Target, an AHH domain-containing protein from bacteria: MGIKSGSKAGIKSGTTTKPNQVHHYATNKSKTYTPQLEEIANRYGLDLDDAWNKDLLPHQGRHPNAYHEYVLDSMKQFDNIAQGDKDIFLKLFDNLKNNVKSNPDMLYKDYWK

Starting antibody Fv, with heavy (HC) and light (LC) chains each numbered sequentially: VH: EVHLVESGGALVKPGGSLKLSCAASGFTFSEYAMSWVRQTPDKRLEWVATINWNGGSTYYPDSVKGQFTISRDNAKNTLYLQMSSLKSEDTAMYYCSIKEGGGLKYWGQGTSVTVSS VL: DVLMTQTPLSLPVSLGDQASISCKSSQSLEQFFGLTLLEWYLQKPGQSPKLLVYKVSNRASGVPDRFSGSGSGTDFTLKISRVEAEDLGTYYCFQIGINDRAFGGGTKLEIK

Modelled complex:
């Protein structure tokens, strides 16, 4: 019986055996995605290596292109809404971070099939 | 203490041009997006431009796109609005403003633009 | 474009009354992830507008708790539980959307 506040079953992959490692939500390690993510982040004076883009999460290995596309497409949409307003961009990005934390299987290929 | 002071408002004829300035102090100007908002004589408020922290991106409503140009000089802590092809509908008090905490928290006192034939 | 309609245009009150101001949009203001960017401003006579509420219901710093914002979708309300003299002036709602940012037409709160 779960007594965790407000949570439903199926969002607890954080109980796996995977080690906690720093996760960059917008990747800083992709020749394909990182330049595009940096271009958007730079419009708001944000660096991908700063705390806004990182959490310690239970995860391991490379993440699929579909995940990186999800982040890039999301950041493009956030940019359209925020129109240079850093506070709005960061609030939208925080919601993306929460979505990934609640659905950690998004970091792996089988989620996207 | 955040201070925003607009200047450059004037009486101009239709078709004329005018450049407004907003001098900023009391915060790190180069870290914030800035906006211009105008208030027409009937007291309606209209957003007219936003510029990002380094001036690399600018945003306008369709009503002034191509007519107004927002710019900034971070070395001088100054925001600008270049207005061209002015019409009587552009008569307004022009405010510069800065977002903090989710909204336009700080506003200047405004500078008055009157476009009259 | 999103049209913002405020009612009433003028709201006469006595000090101590509850006041309620409506803001309606022509389209839902809900963004991605359920975010709704709707703000309320007060402009006192002879002054610049001041932020009261952002994100529908969040009071700006220094705003008294007698102000409360609520609503969703297309319908939004600002309530003042006990009107004080410093609350008099014109109230504006403001929406931030994907392609549009627009103020409502204003509601003047004044003494009966």
């Amino acid at each position: 019986m779960g007594i965790k506040s407000g949570s439903k079953a199926g969002i607890k992959s954080g109980t796996t055996t995977k080690p906690n490692q720093v996760h960059h939500y917008a990747t800083n390690k992709s020749k394909t995605y990182t330049p595009q993510l940096e271009e958007i982040a730079n419009r708001y004076g944000l660096d991908l290596d700063d705390a806004w883009n990182k959490d310690l999460l239970p995860h391991q290995g490379r993440h699929p292109n579909a995940y990186h596309e999800y982040v890039l497409d999301s950041m493009k949409q956030f940019d359209n809404i925020a129109q240079g307003d850093k506070d709005i961009f960061l609030k939208l990005f925080d919601n993306l971070k929460n979505n990934v934390k609640s659905n950690p299987d998004m970091l792996y290929k089988d989620y996207w099939k | 203490e955040v201070h925003l002071v607009e200047s450059g408002g004037a009486l101009v004829k239709p078709g004329g041009s005018l450049k407004l300035s907003c001098a900023a102090s009391g915060f790190t100007f180069s870290e914030y997006a800035m906006s211009w908002v105008r208030q027409t004589p009937d007291k309606r408020l209209e957003w007219v431009a936003t510029i990002n922290w380094n001036g690399g991106s600018t945003y306008y409503p369709d009503s002034v796109k191509g007519q107004f140009t927002i710019s900034r000089d971070n070395a001088k802590n100054t925001l600008y609005l270049q207005m061209s092809s002015l019409k009587s509908e552009d008569t307004a008090m022009y405010y510069c403003s800065i977002k903090e905490g989710g909204g336009l928290k700080y506003w200047g006192q405004g500078t008055s633009v009157t476009v009259s034939s | 474009d999103v049209l913002m309609t405020q009612t009433p245009l003028s709201l006469p009150v006595s000090l101590g009354d509850q006041a309620s101001i409506s803001c309606k949009s022509s389209q839902s203001l809900e963004q991605f992830f359920g975010l709704t960017l709707l703000e309320w401003y007060l402009q006192k006579p002879g002054q610049s507008p001041k932020l009261l509420v952002y994100k529908v219901s969040n009071r700006a710093s220094g705003v008294p708790d007698r102000f409360s914002g609520s609503g969703s979708g297309t319908d939004f309300t600002l309530k003042i539980s006990r009107v004080e003299a410093e609350d008099l002036g014109t109230y504006y709602c403001f929406q931030i959307g994907i392609n549009d940012r627009a103020f409502g037409g204003g509601t003047k709160l004044e003494i009966k």

All structures and effects on binding described here are computed predictions, not measurements.

## Step 1

What happens when HC Asn52 changes to Ser and HC Gly101 to Asn?

Result: The pair comes out behind in the prediction, and the starting design remains the baseline. Asn52, in CDR-H2, hydrogen bonds to the backbone of target Arg43, which the shorter serine only grazes. Position 101, in CDR-H3, keeps its backbone bond to target Asp87. Other contacts shift too, but the lost bond at 52 is a plausible cause.

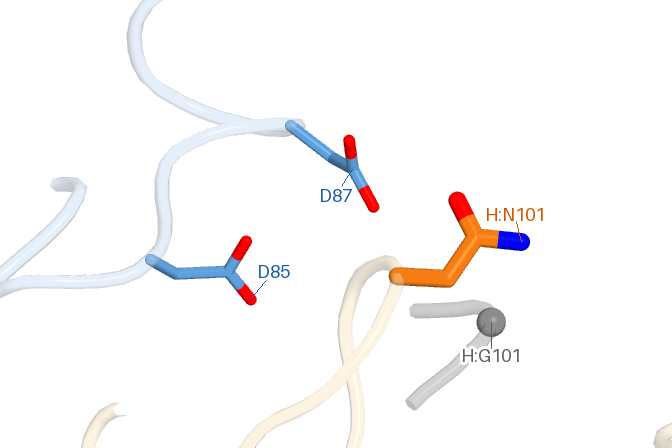
HC Gly101 to Asn near target Asp85 and Asp87, with the old binder laid onto the new pose (old side chain gray, new orange, target blue). These views use one predicted model apiece and draw its polar contacts as dashes; some don't hold up in repeat predictions, and the text doesn't count them.

## Step 2

How does the design respond to HC Tyr59 to Thr, HC Glu100 to Asn and LC Leu35 to Ile?

Result: It is far inferior by the score, with no reliable binding mode predicted, and is dropped. In the baseline, Tyr59 lies against target Gln83 and Gly84 and bonds to the Gly84 backbone, Leu35 meets target Leu92, and Glu100 hardly reaches the target. Threonine probably cannot span the tyrosine's distance, though any of the three mutations could be responsible.

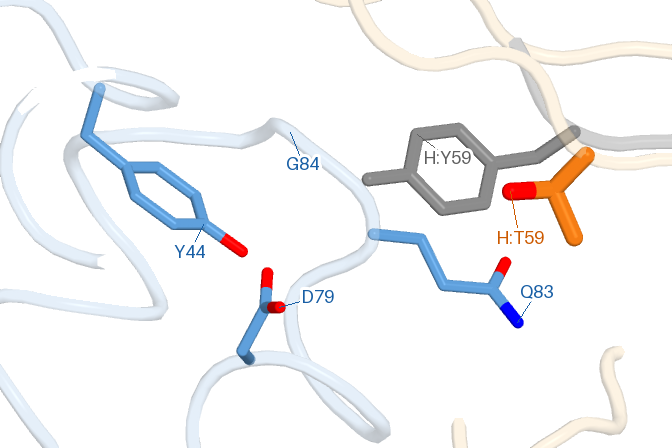
HC Tyr59 to Thr, with target Tyr44, Asp79, Gln83 and Gly84.

## Step 3

What does HC Gly101 to Asn do alongside LC Gln31 to Val?

Result: The modelled interface improves, and both mutations enter the baseline. Position 101 again keeps its backbone bond to target Asp87. In CDR-L1, valine takes over the contact with target Ile81, a nonpolar partner that may suit it better than it suits glutamine. HC Tyr59 gains a hydrogen bond to target Asp79, and LC Arg101 trades its bond to the target Ala82 backbone for one to Gln83. Neither mutation is tested alone, but the contrast with step 1 casts further suspicion on Ser52.

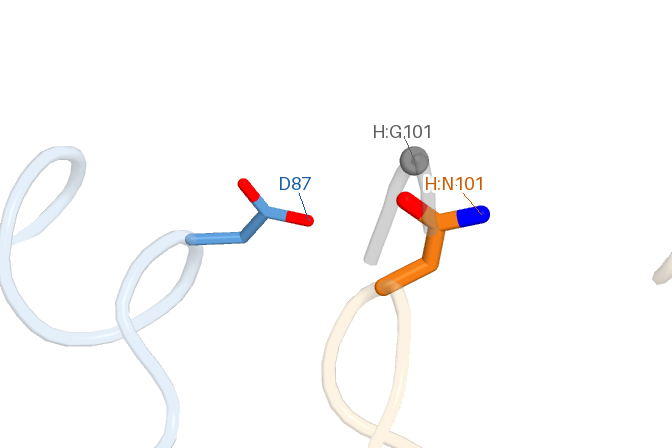
HC Gly101 to Asn beside target Asp87.

## Step 4

What is the effect of HC Ala33 to His?

Result: The design falls far behind in the prediction, which no longer places it reliably on the target, so alanine stays. Its methyl group, in CDR-H1, rests against Gly84 in a target loop. Such a close approach probably leaves no room for a ring.

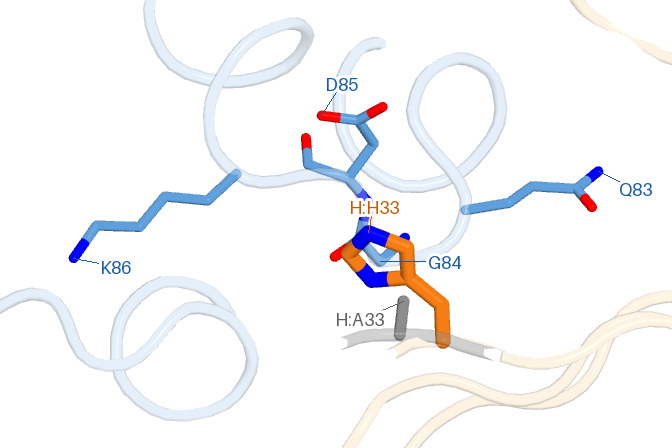
HC Ala33 to His, with target Gln83, Gly84, Asp85 and Lys86.

## Step 5

How does HC Ser57 to His fare?

Result: It is far superior by the score and becomes the baseline. Serine at this CDR-H2 position only brushes target Arg43, whereas histidine both lies against it and hydrogen bonds to it. A neutral imidazole can accept a bond from arginine while offering a flat packing surface, which likely explains the gain. New bonds also join the HC Asn101 backbone to target Asp85, and LC Arg101 to the target Asn80 backbone.

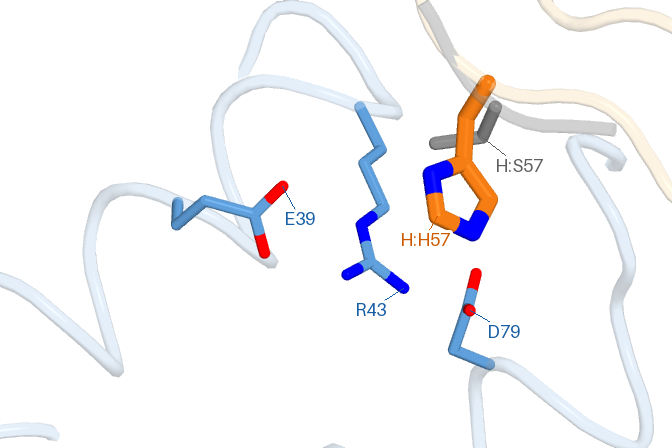
HC Ser57 to His, with target Glu39, Arg43 and Asp79.

## Step 6

What follows from LC Ile98 to Val, in CDR-L3?

Result: The prediction is essentially level, and the baseline keeps isoleucine. Valine preserves the contact with target Ile81 and adds one with Gln77. Either branched, nonpolar side chain appears adequate here.

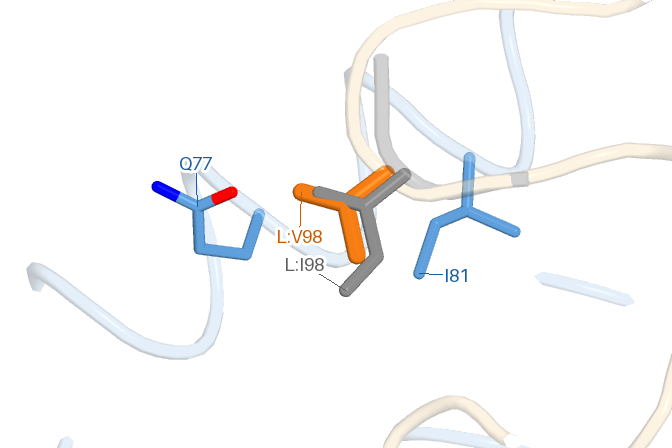
LC Ile98 to Val, with target Gln77 and Ile81.

## Step 7

What if HC Trp53 to Tyr is combined with LC Ile96 to Val and LC Ile98 to Val?

Result: This combination comes out ahead in the prediction, and all three mutations are carried forward. Tyrosine gives up tryptophan's hydrogen bonds to the backbone of target Asn42 and Arg43, but lies across Arg43, Tyr44 and Gly45, where a helix ends. Both valines maintain contact with target Ile81, and HC Lys99 now meets target Gln83. Val98 was neutral alone, and the contacts do not reveal what produces the gain.

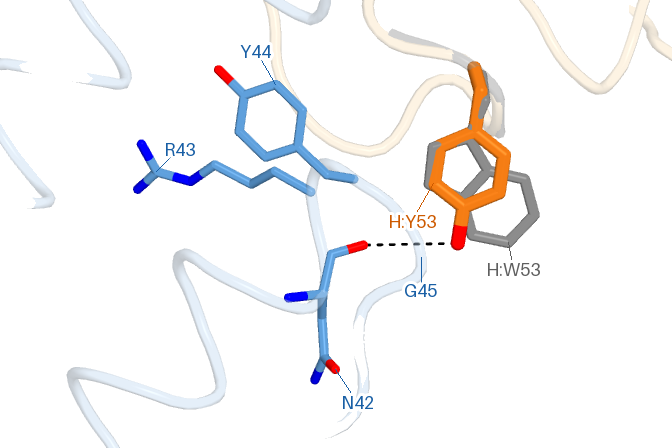
HC Trp53 to Tyr, with target Asn42, Arg43, Tyr44 and Gly45.

## Step 8

Where do HC Ala33 to Leu, HC Tyr53 to Lys and LC Leu37 to Trp leave the design?

Result: The modelled interface deteriorates sharply, and the mutations are discarded. Lysine makes no lasting contact where the tyrosine ring sat, perhaps repelled by target Arg43, and HC Asn52 loses its bond to that residue's backbone. Leu33 extends from target Gly84 to Asp85, possibly crowding the site implicated in step 4. Trp37 adds target Ile81 and Leu92 to its Ile88 contact, but the wider coverage does not rescue the set.

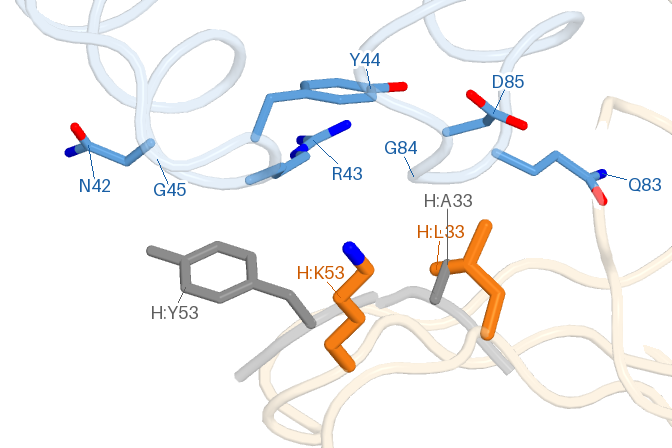
HC Ala33 to Leu and Tyr53 to Lys, with target Asn42 to Gly45 and Gln83 to Asp85.

## Step 9

What comes of HC His57 to Trp together with HC Gly103 to Lys?

Result: The pair lands far behind in the prediction, leaving the baseline unchanged. Tryptophan still lies against target Arg43 but loses the hydrogen bond, as its ring nitrogen can donate but not accept. Lys103, like the glycine, only skims target Asp85 and forms no salt bridge. The missing bond may be to blame, although replacing glycine could also strain CDR-H3.

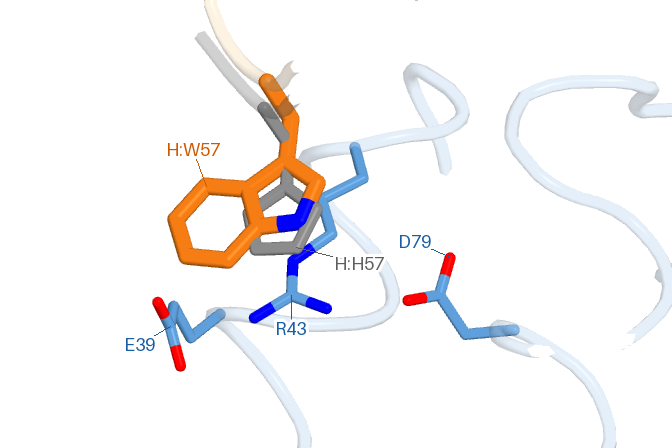
HC His57 to Trp, with target Glu39, Arg43 and Asp79.

## Step 10

How do LC Phe33 to Thr, LC Leu37 to Phe and LC Asn99 to Tyr play out?

Result: By the score there is little difference, and none is kept. Threonine gives up most of Phe33's contact with target Asn95 and Asn99, while Phe37 spreads from target Ile88 onto Ile81 and Leu92. LC position 99 stays marginal to target Asn80. Loss and gain may cancel, or these contacts may matter little.

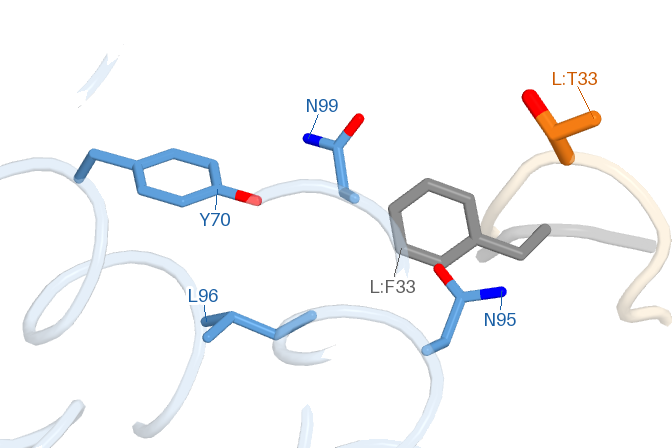
LC Phe33 to Thr, with target Tyr70, Asn95, Leu96 and Asn99.

## Step 11

What is the outcome of HC Tyr53 to Leu, HC Tyr59 to His and LC Val31 to Met?

Result: The variant is much inferior by the score and is set aside. Leu53 retains target Arg43 and Tyr44 but misses Gly45. His59 still meets target Gln83 but loses both packing and hydrogen bonding with Asp79, while Met31 keeps the contact with target Ile81. HC Glu100 also ends up near target Asp87, a pairing of like charges. Losing the tyrosines' reach is a reasonable explanation, though neither change is isolated.

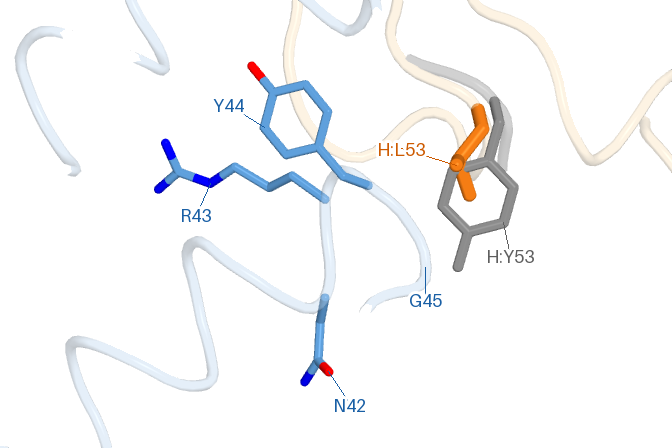
HC Tyr53 to Leu, with target Asn42, Arg43, Tyr44 and Gly45.

## Step 12

What do HC Gly102 to Ile, LC Leu37 to Ile and LC Arg101 to Tyr bring?

Result: A large deterioration of the modelled interface follows, so the baseline stands. Ile102 loses glycine's backbone bond to target Asp85, perhaps because a branched residue restricts the loop. Ile37 largely withdraws from target Ile88. Tyr101 keeps the bond to the target Ile81 backbone and the packing against Gln83, but lacks arginine's bonds to Gln83 and the Asn80 backbone. Each loss could contribute.

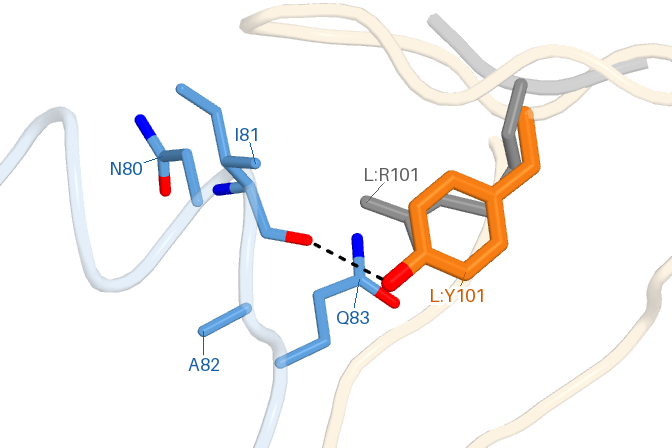
LC Arg101 to Tyr, with target Asn80, Ile81, Ala82 and Gln83.

## Step 13

What happens with HC Tyr53 to Trp and LC Gly97 to Arg?

Result: The pair roughly ties with the baseline in the prediction and is not adopted. Tryptophan regains a bond to the target Arg43 backbone and covers Tyr44 and Gly45, while position 97 remains only lightly in touch with target Ile81. Either large aromatic seems acceptable at 53, which cautions against crediting tyrosine for step 7.

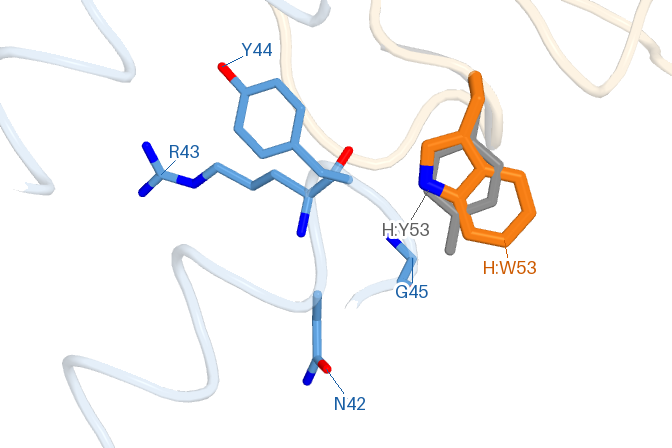
HC Tyr53 to Trp, with target Asn42, Arg43, Tyr44 and Gly45.

## Step 14

How does the design take LC Phe32 to Val, LC Leu35 to Thr and LC Gly97 to Ser?

Result: The modelled interface holds about steady, and the baseline is retained. Val32 keeps target Phe78 but lets go of Gln77 and Ile81. Thr35 keeps target Leu92 but not Lys91, and Ser97 stays peripheral. CDR-L1 apparently tolerates smaller side chains against these target helices.

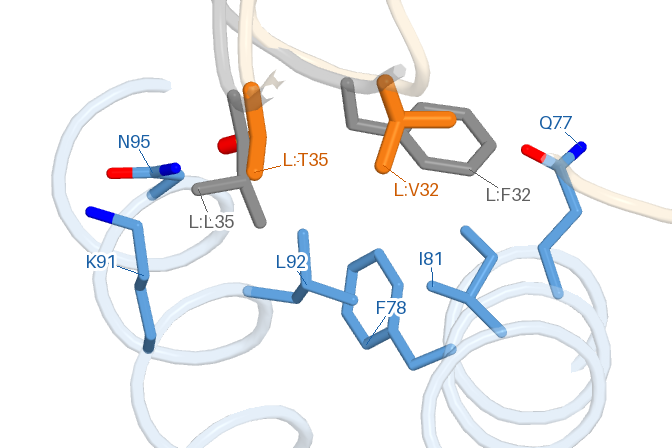
LC Phe32 to Val and Leu35 to Thr, with target Gln77, Phe78, Ile81, Lys91, Leu92 and Asn95.

## Step 15

What does LC Arg101 to Lys do by itself?

Result: Lysine is inferior by the score, and arginine stays. The contacts with target Gln83 survive, but the bonds to the Asn80 and Ile81 backbone vanish, and LC Val96 and Val98 lose some packing. Since the charge is unchanged, arginine's advantage probably lies in its broad guanidinium group, which can reach several acceptors at once.

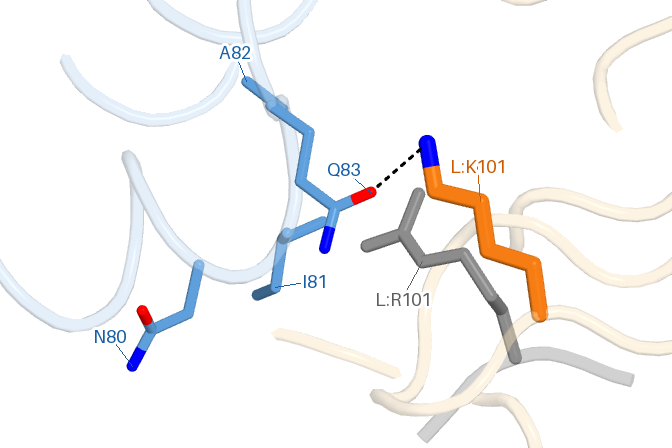
LC Arg101 to Lys, with target Asn80, Ile81, Ala82 and Gln83.

## What the predictions favor

The best design is the one from step 7, far ahead of the start in the prediction and with a confidently modelled interface. It carries HC Tyr53, His57 and Asn101, and LC Val31, Val96 and Val98.

Its sequence: VH: EVHLVESGGALVKPGGSLKLSCAASGFTFSEYAMSWVRQTPDKRLEWVATINYNGGHTYYPDSVKGQFTISRDNAKNTLYLQMSSLKSEDTAMYYCSIKENGGLKYWGQGTSVTVSS VL: DVLMTQTPLSLPVSLGDQASISCKSSQSLEVFFGLTLLEWYLQKPGQSPKLLVYKVSNRASGVPDRFSGSGSGTDFTLKISRVEAEDLGTYYCFQVGVNDRAFGGGTKLEIK

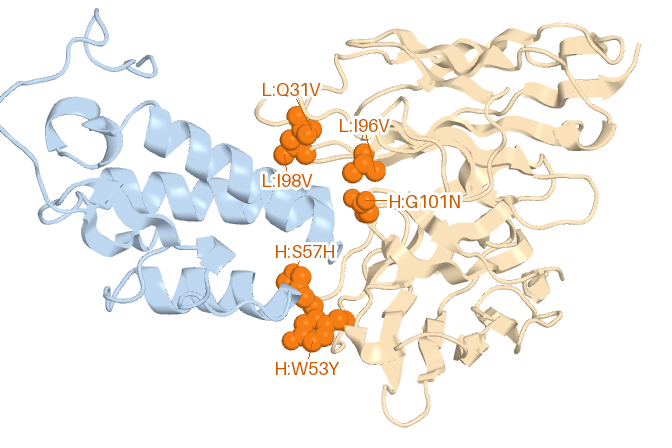
The whole final complex, with the target pale blue, the binder pale orange and side chains that differ from the start as orange spheres.

Around target Arg43, the predictions favor histidine at HC 57, for packing and hydrogen bonding together. Less directly, they support asparagine at HC 52 to reach the backbone, and tyrosine or tryptophan at HC 53 to cover target Tyr44 and Gly45.

From target Asp79 to Asp85, they favor long hydrogen-bonding side chains, tyrosine at HC 59 and arginine at LC 101, with small residues where the chains approach closely: alanine at HC 33 and probably glycine at HC 102. Around target Ile81 and Ile88, the favored design uses modest nonpolar residues at LC 31, 37, 96 and 98, while LC 32, 33, 35 and 97 appear more forgiving.

The clearest predicted penalties are for histidine at HC 33 and lysine at LC 101. Shortening HC 52 or 59, removing the aromatic at HC 53, enlarging HC 57 and replacing the glycines at HC 102 or 103 also look unfavorable, although each was tested only alongside other mutations.